Interviewer: What is the target, and where does the binder sit?

Designer: It is an SCP2 domain-containing protein from Actinomycetota. The modelled site spans several strands, a short helix and nearby loops, mixing acidic and hydrophobic side chains. Every structure here is computed, as is every verdict on whether an edit strengthens, weakens or maintains binding.

Interviewer: The target sequence is: MHTTTAIDATSLVLYQHLARRMNHLEEHFRLLGEADMTVAIVVKAPAYTFTVQLVFEELRCEGLDAVTSDEAKLADFQLVGDLASWNAMFDDIVTNGAASGDFTINSLALRGNRISCEGTDPMGLDKFSRFNQTLQDFLDGAAHIDLTRSNV

The starting nanobody, our first baseline, numbered sequentially, is: QVQLVESGGGLVQAGGSLRLSCAASGLTFSIRDVGWFRQAPGKEREFVAAISRDGVTAYADSVKGRFTISRDNSKNTQYLQMNSLKPEDTAVYYCAATLKPGFISPRRVAYWGQGTQVTVSS

This is the structural model for those sequences.
């Protein structure tokens, strides 16, 4: 019996899939331009916080690690939101093939308390403004996860 | 040539303190994220502490509140003050420096020291 697996925003495996996809789609990301950023994604679930740090260089995601909230302070910026906020974005991505409207990372960050863009270095924070489309296209890869796979 | 030279390791009783130093030559600490990792026998090298080029500090949960990282840019040196040491802190401690933010993973480290042994006896 096969079951459909929902997107798990607190799973390192999700982000590993997104990185593999980006790294096989260099021509797509070339249209957005090269990136240079270290990003911490912080997902606050009711009983715990999951944090992953992602390293983007040129047209690739070259690094990915689960980290503590304290370690995440070393990123260029952090994107901090509760699980419901991240789920809203990922649900939109899965349903529509890409985040749209109010559910893009840029929209969720601009409306305040849904997702907060945090950092202590203004040059690091500026990278969110410069590279948010690359980050969004990376996250949109969730629409291409094989949620029914019983083999690889 | 780039060298990171650790000192200050040794044997200490549980509850004691040590101060590790790492002096750099051939590179400038003030423009880099710098920090410390440690490796116990049979385990992976793990993050201990870091201080970013703009002064943000981060610590592993297991050492938070007991260890303090600092640096003296005029001496191109960073320090790890280790208080309330436990036998679980026994490891080789490595000085580390990187050119980019994200000093959390060993693969992001550009430069390593030779390591200094810290042994905490019960």
């Amino acid at each position: 019996m096969h079951t459909t697996t929902a997107i798990d925003a607190t799973s390192l495996v999700l982000y590993q899939h997104l990185a593999r996809r980006m790294n096989h789609l260099e021509e797509h990301f070339r249209l957005l331009g090269e990136a240079d950023m270290t990003v911490a994604i912080v997902v606050k679930a009711p009983a715990y916080t999951f944090t992953v740090q992602l390293v983007f260089e040129e047209l690739r995601c070259e690094g990915l690690d689960a980290v503590t909230s304290d370690e995440a302070k070393l990123a260029d910026f952090q994107l901090v939101g509760d699980l419901a906020s991240w789920n809203a974005m990922f649900d939109d991505i899965v349903t529509n093939g890409a985040a749209s409207g109010d559910f893009t990372i840029n929209s969720l960050a601009l409306r305040g308390n849904r997702i907060s863009c945090e950092g202590t270095d203004p040059m690091g924070l500026d990278k969110f403004s410069r590279f948010n489309q690359t980050l969004q296209d990376f996250l949109d890869g969730a629409a291409h996860i094989d949620l029914t796979r019983s083999n690889v | 040539q780039v060298q990171l030279v650790e000192s200050g390791g040794g044997l200490v009783q549980a509850g004691g303190s040590l101060r590790l130093s790492c002096a750099a030559s051939g590179l400038t600490f003030s423009i880099r994220d710098v920090g410390w990792f440690r490796q116990a026998p049979g385990k992976e090298r793990e993050f201990v502490a870091a201080i970013s080029r703009d002064g943000v500090t981060a610590y592993a949960d297991s050492v938070k509140g007991r260890f303090t990282i600092s640096r003296d840019n005029s001496k191109n040196t960073q320090y790890l003050q280790m208080n309330s040491l436990k036998p679980e802190d026994t490891a080789v401690y490595y000085c580390a420096a990187t050119l980019k933010p994200g000093f959390i993973s060993p693969r992001r480290v550009a430069y390593w020291g030779q390591g200094t042994q810290v042994t905490v006896s019960s």

In the binder's CDR3, Arg107 forms a salt bridge with target Asp65. Does R107N push affinity up or down?

Designer: Down, by prediction, with no reliable pose. Asparagine is shorter and neutral, so it probably cannot replace that charge pair.

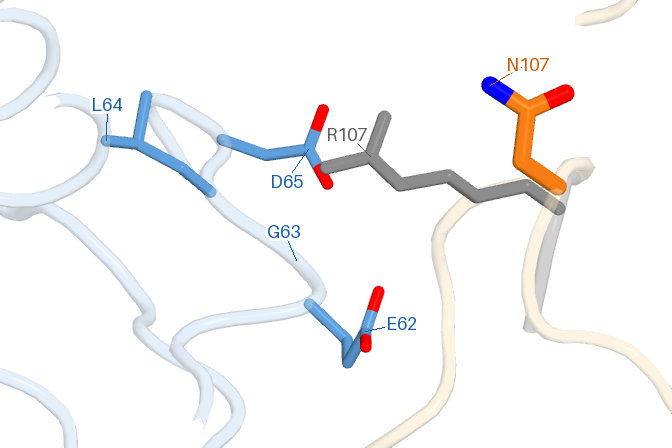
R107N near target Glu62, Leu64 and Asp65, with the old side chain gray, the new one orange and target residues blue. Dashes in these pictures mark polar contacts in a single prediction; some don't hold up in repeat predictions, and the text doesn't count them.

Interviewer: CDR3's Ile104 rests against target Gln53, Val67 and Glu71, while Arg108 lies on Val55 and pairs with Glu57. Is I104T/R108G going to bind worse?

Designer: Yes, it is predicted to, and its placement is uncertain. Hydrophobic bulk and a positive charge go together, so neither edit can be blamed alone.

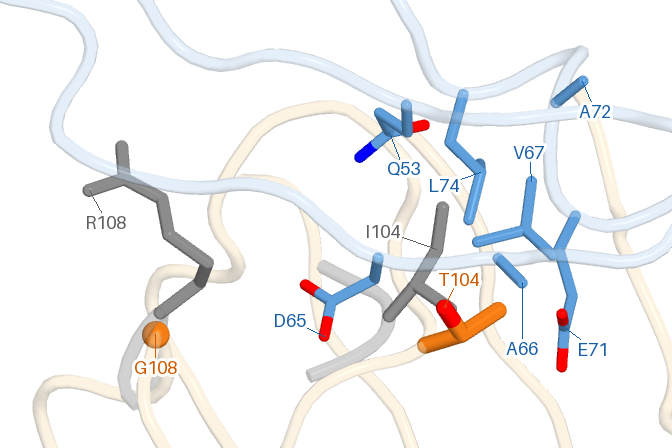
I104T/R108G laid onto the baseline pose, near target Gln53, Val67 and Glu71.

Interviewer: Phe103, also in CDR3, only grazes target Leu74. Suppose F103W were present. Would it be a poorer binder?

Designer: Yes, a poorer one in the model, without a trustworthy pose. The larger ring may be hard to accommodate.

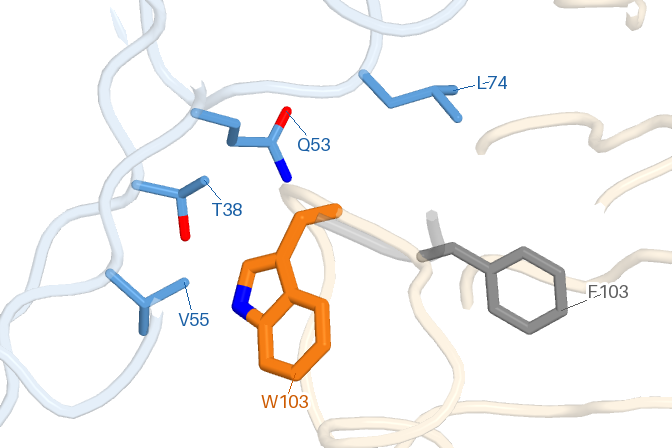
F103W laid onto the baseline pose, near target Gln53, Val55 and Leu74.

Interviewer: CDR3's Lys100 lies against target Glu57 in a salt bridge. What is the expected effect of K100E?

Designer: It is expected to diminish binding. No clear pose emerges, plausibly because attraction to Glu57 becomes repulsion.

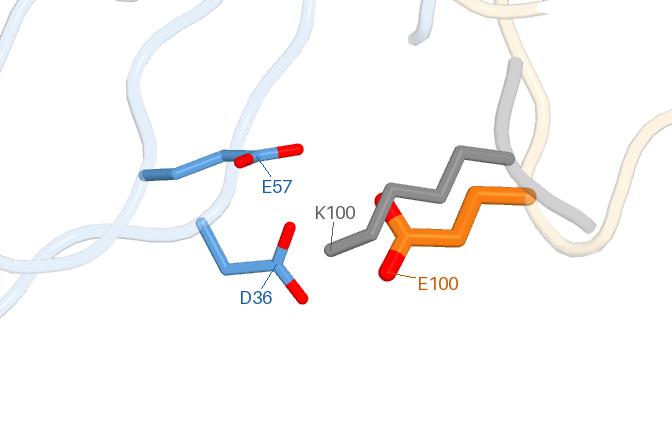
K100E laid onto the baseline pose, near target Asp36 and Glu57.

Interviewer: Ala50 in CDR2 sits against target Leu74. Does A50I compromise recognition?

Designer: Yes, predicted recognition suffers, and the pose is doubtful. Isoleucine suits leucine chemically, but its branched side chain may not fit.

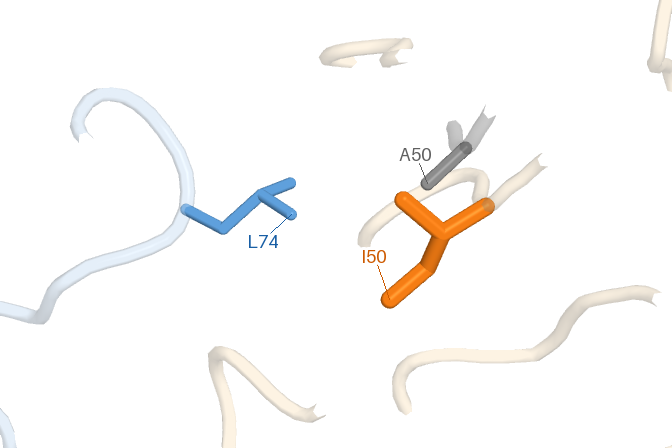
A50I beside target Leu74.

Interviewer: CDR2's Asp54 is close to the like charge of target Asp121. Does D54N move affinity up or down?

Designer: Up, the prediction says. Asn54 only brushes target Thr120 and Asp121, so the likely benefit is relief from repulsion. D54N joins the baseline.

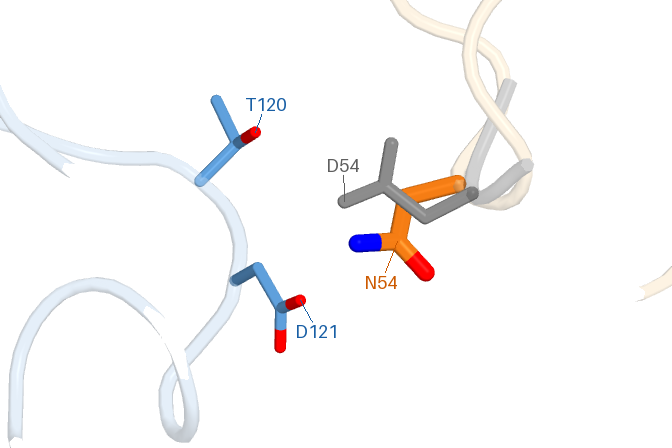
D54N beside target Thr120 and Asp121.

Interviewer: Gly102 in CDR3 hydrogen-bonds through its backbone to target Gln53 and to the backbone of Leu74. Will G102N bind worse?

Designer: Yes, far worse by prediction, with no dependable pose. Asparagine may disturb the loop's close approach or bury a polar group without a partner.

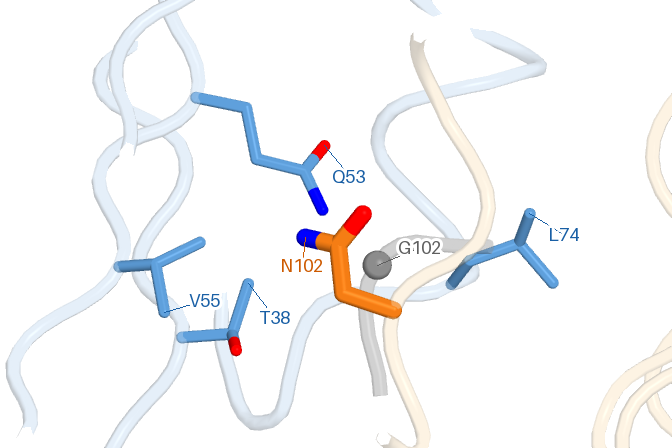
G102N among target Thr38, Gln53, Val55 and Leu74.

Interviewer: CDR3's Ser105 has only a glancing contact with target Asp65. With S105Y, would this candidate be a poorer binder?

Designer: Yes, a much poorer one in the model, and it cannot be placed confidently. A broad, rigid ring probably fits badly there.

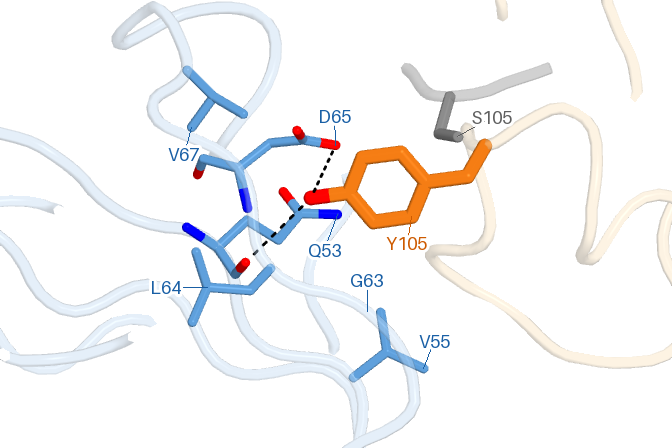
S105Y near target Val55, Asp65 and Val67.

Interviewer: Back to Gly102 and its hydrogen bonds with target Gln53 and Leu74. What should we expect from G102L?

Designer: Essentially no effect on predicted binding, so the baseline stays. Leu102 loses both bonds and just skims Leu74, which Ala50 no longer packs against. However, binder Pro101 gains packing on target Thr38, and Phe103 on Gln53, which may compensate. Size alone therefore cannot explain the asparagine result.

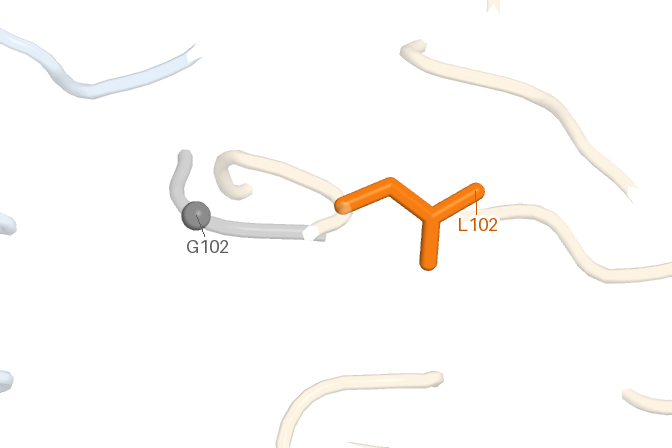
G102L with the baseline laid onto the new pose and no target residue close enough to draw.

Interviewer: Ser105 still lightly touches target Asp65. Does S105K compromise recognition?

Designer: No, predicted recognition improves. Lys105 packs against Asp65, and binder Arg107 regains its salt bridge there, which had lapsed in the baseline. Binder Val56 loses its packing on target Thr120, and Lys100 its bridge to Glu57. A flexible, positive side chain probably suits this acidic spot better than tyrosine's ring. S105K is carried forward.

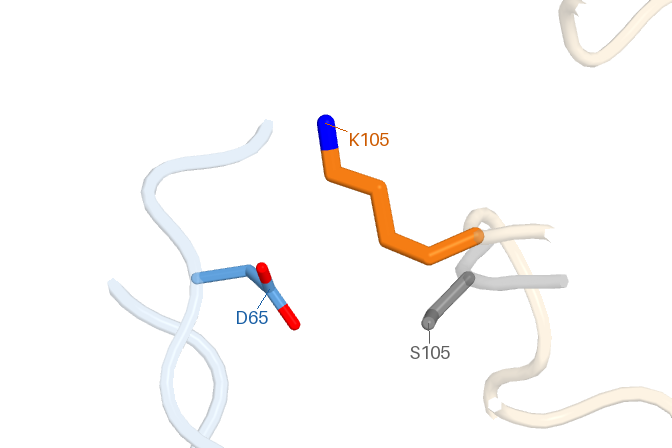
S105K beside target Asp65.

Interviewer: Binder Arg108 now hydrogen-bonds to the backbone of target Glu62. Does R108T send affinity up or down?

Designer: Sharply down, by prediction. Thr108 makes no lasting contact, and Ala50 loses its packing on target Leu74. Threonine presumably lacks the reach and charge for this acidic strand.

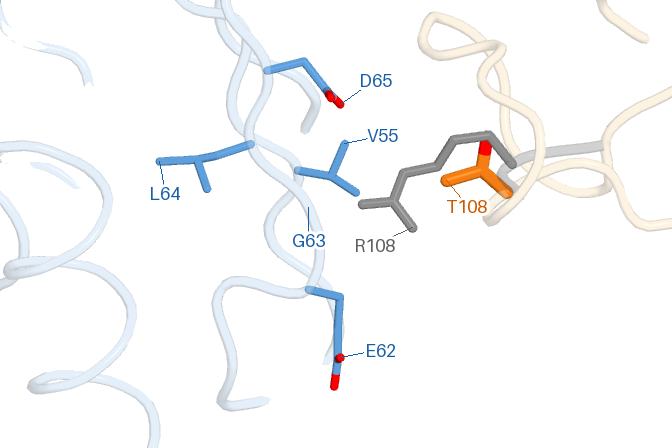
R108T near target Glu62, Leu64 and Asp65.

Interviewer: Ser52 in CDR2 just reaches target Leu74. Is S52W going to bind worse?

Designer: Yes, predicted binding is far worse, with no convincing pose. As at position 50, extra bulk may crowd Leu74.

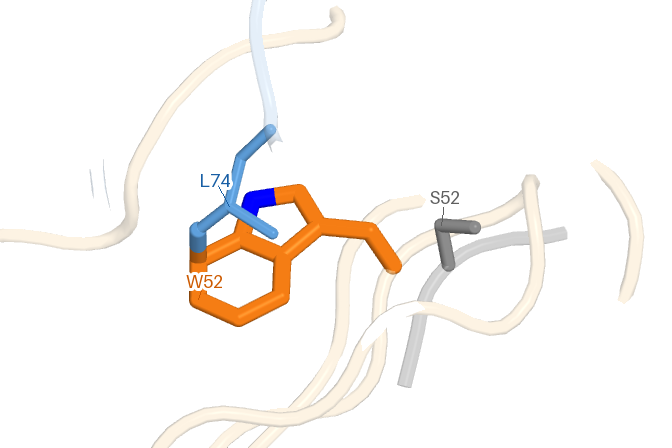
S52W beside target Leu74.

Interviewer: Arg32 in CDR1 has no consistent target contact, and Phe103 grazes target Leu74. Suppose we had R32K/F103A. Would that be a poorer binder?

Designer: No, a far better one in the model, and both edits enter the baseline. Lys32 still has no steady contact. Ala103 packs on target Val67 and Glu71, its backbone hydrogen-bonds to Gln53, and Lys105 gains a salt bridge with Glu71. Packing is lost between binder Ala50 and Leu74, Asn54 and Asp121, and Ile104 and Val67. Removing the ring may let CDR3 settle differently, though neither edit is tested alone.

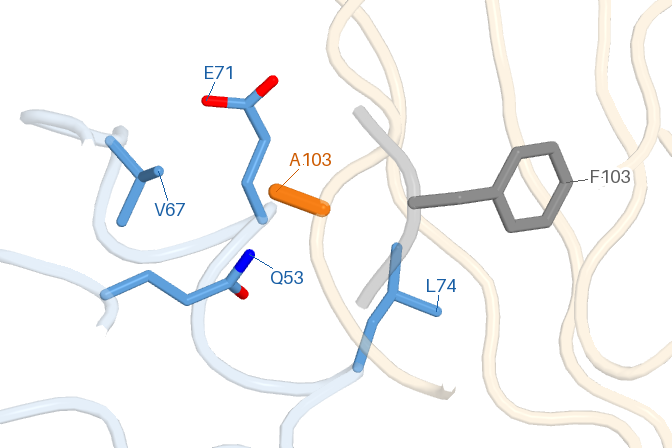
F103A near target Gln53, Val67, Glu71 and Leu74.

Interviewer: Binder Gly102 retains its backbone bond to target Leu74. What is the expected effect of G102D?

Designer: Diminished binding is expected. Asp102 lies against target Thr38 and Val55, but the bond is gone and Pro101 loses its packing on Asp76. Unlike leucine, aspartate brings a negative charge to an acidic site, which may add to the cost.

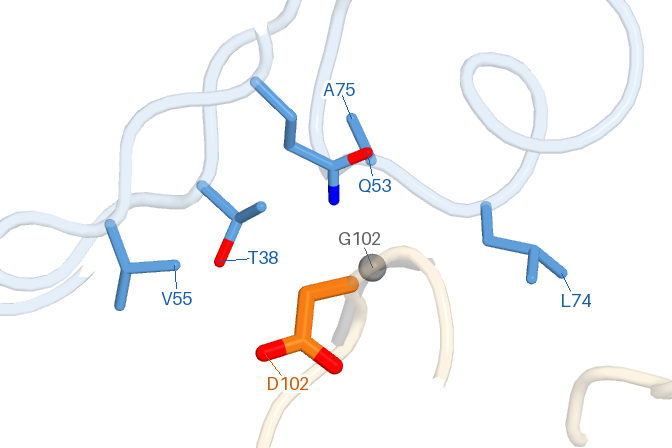
G102D near target Thr38, Val55 and Leu74.

Interviewer: Binder Lys100 now pairs with target Asp36 and rests on Glu57. Does K100R compromise recognition?

Designer: No, predicted recognition is about the same, and the baseline keeps lysine. Arg100 bridges to Asp36 and Glu57, packs on Val55 and Glu57, and hydrogen-bonds to the backbone of Phe56. These extra contacts bring no clear gain, suggesting that positive charge is what matters.

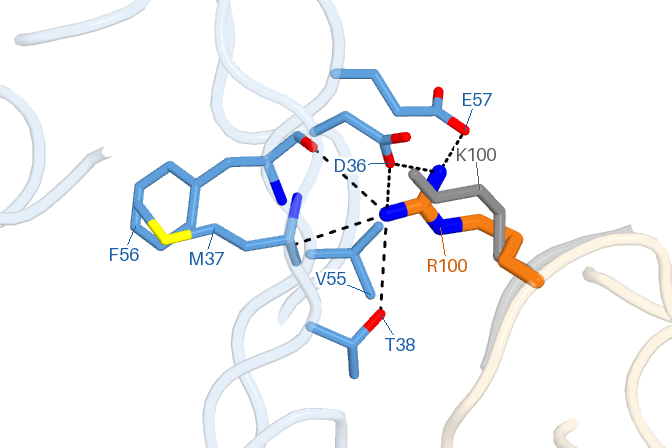
K100R near target Asp36, Val55, Phe56 and Glu57.

Interviewer: Binder Ala103 bonds to target Gln53 and packs on Val67 and Glu71. Does A103K take affinity up or down?

Designer: Down, in the prediction. Lys103 instead lies on Val55 and pairs with Glu57. Binder Ile104 gains contact with Glu71, and Arg108 with Leu64 and Asp65, but Gly102 loses its bond to Leu74 and Pro101 its packing on Asp76. The long side chain seems to displace the loop, outweighing the new salt bridge.

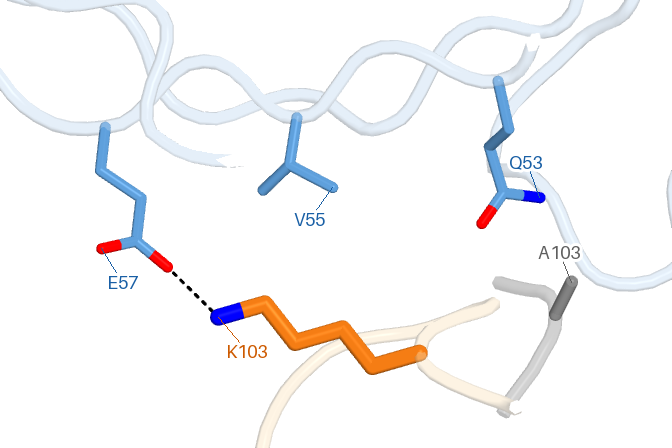
A103K with the baseline laid onto the new pose, near target Gln53, Val55 and Glu57.

Interviewer: CDR1's Asp33 brushes target Leu74, and Gly102 bonds to that residue's backbone. Will D33R/G102R bind worse?

Designer: Yes, far worse by prediction, with no reliable pose. Long, charged side chains may be unwelcome around Leu74, but their effects cannot be separated.

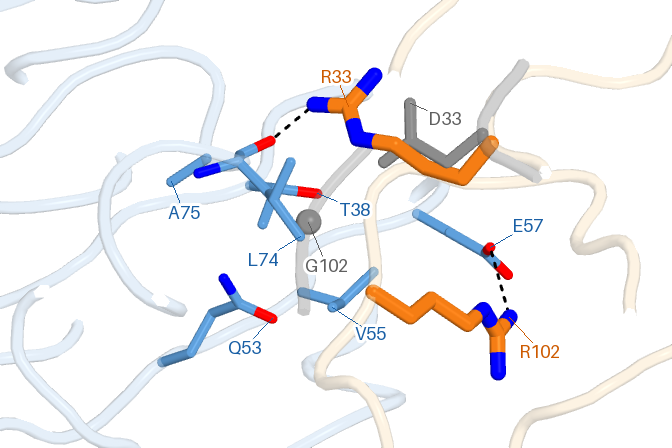
D33R/G102R near target Gln53, Val55, Glu57 and Leu74.

Interviewer: Which design comes out best overall?

Designer: R32K/D54N/F103A/S105K, which has a confidently modelled interface and is predicted to bind far better than the start. Its sequence is: QVQLVESGGGLVQAGGSLRLSCAASGLTFSIKDVGWFRQAPGKEREFVAAISRNGVTAYADSVKGRFTISRDNSKNTQYLQMNSLKPEDTAVYYCAATLKPGAIKPRRVAYWGQGTQVTVSS

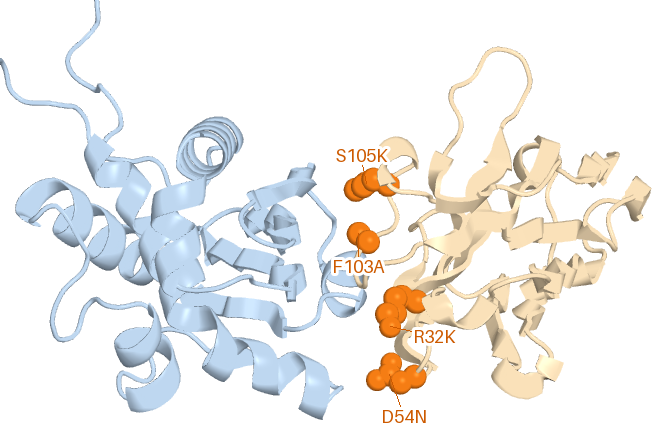
The final complex, with the target pale blue, the binder pale orange and side chains that differ from the start as orange spheres.

Interviewer: What does this target want from a binder?

Designer: The predictions favor positive CDR3 side chains facing its acids: lysine or arginine at 100 for Asp36 and Glu57, Lys105 for Asp65 and Glu71, Arg107 for Asp65, and Arg108 reaching the backbone of Glu62. Between them, they favor a compact Pro101, Gly102 and Ala103, whose backbones bond to target Thr38, Leu74 and Gln53 respectively, although leucine is tolerated at 102 in an earlier baseline. Binder residues 56 to 59 and framework Lys64, untested by edits, hold the helix at Asp70, Lys73 and Leu74. Near target Asp121, neutral asparagine at 54 is preferred to aspartate.

They disfavor an acid at 100, asparagine or aspartate at 102, shortening the arginines at 107 and 108, extra bulk at 50, 52 or 103, and an aromatic ring at 105.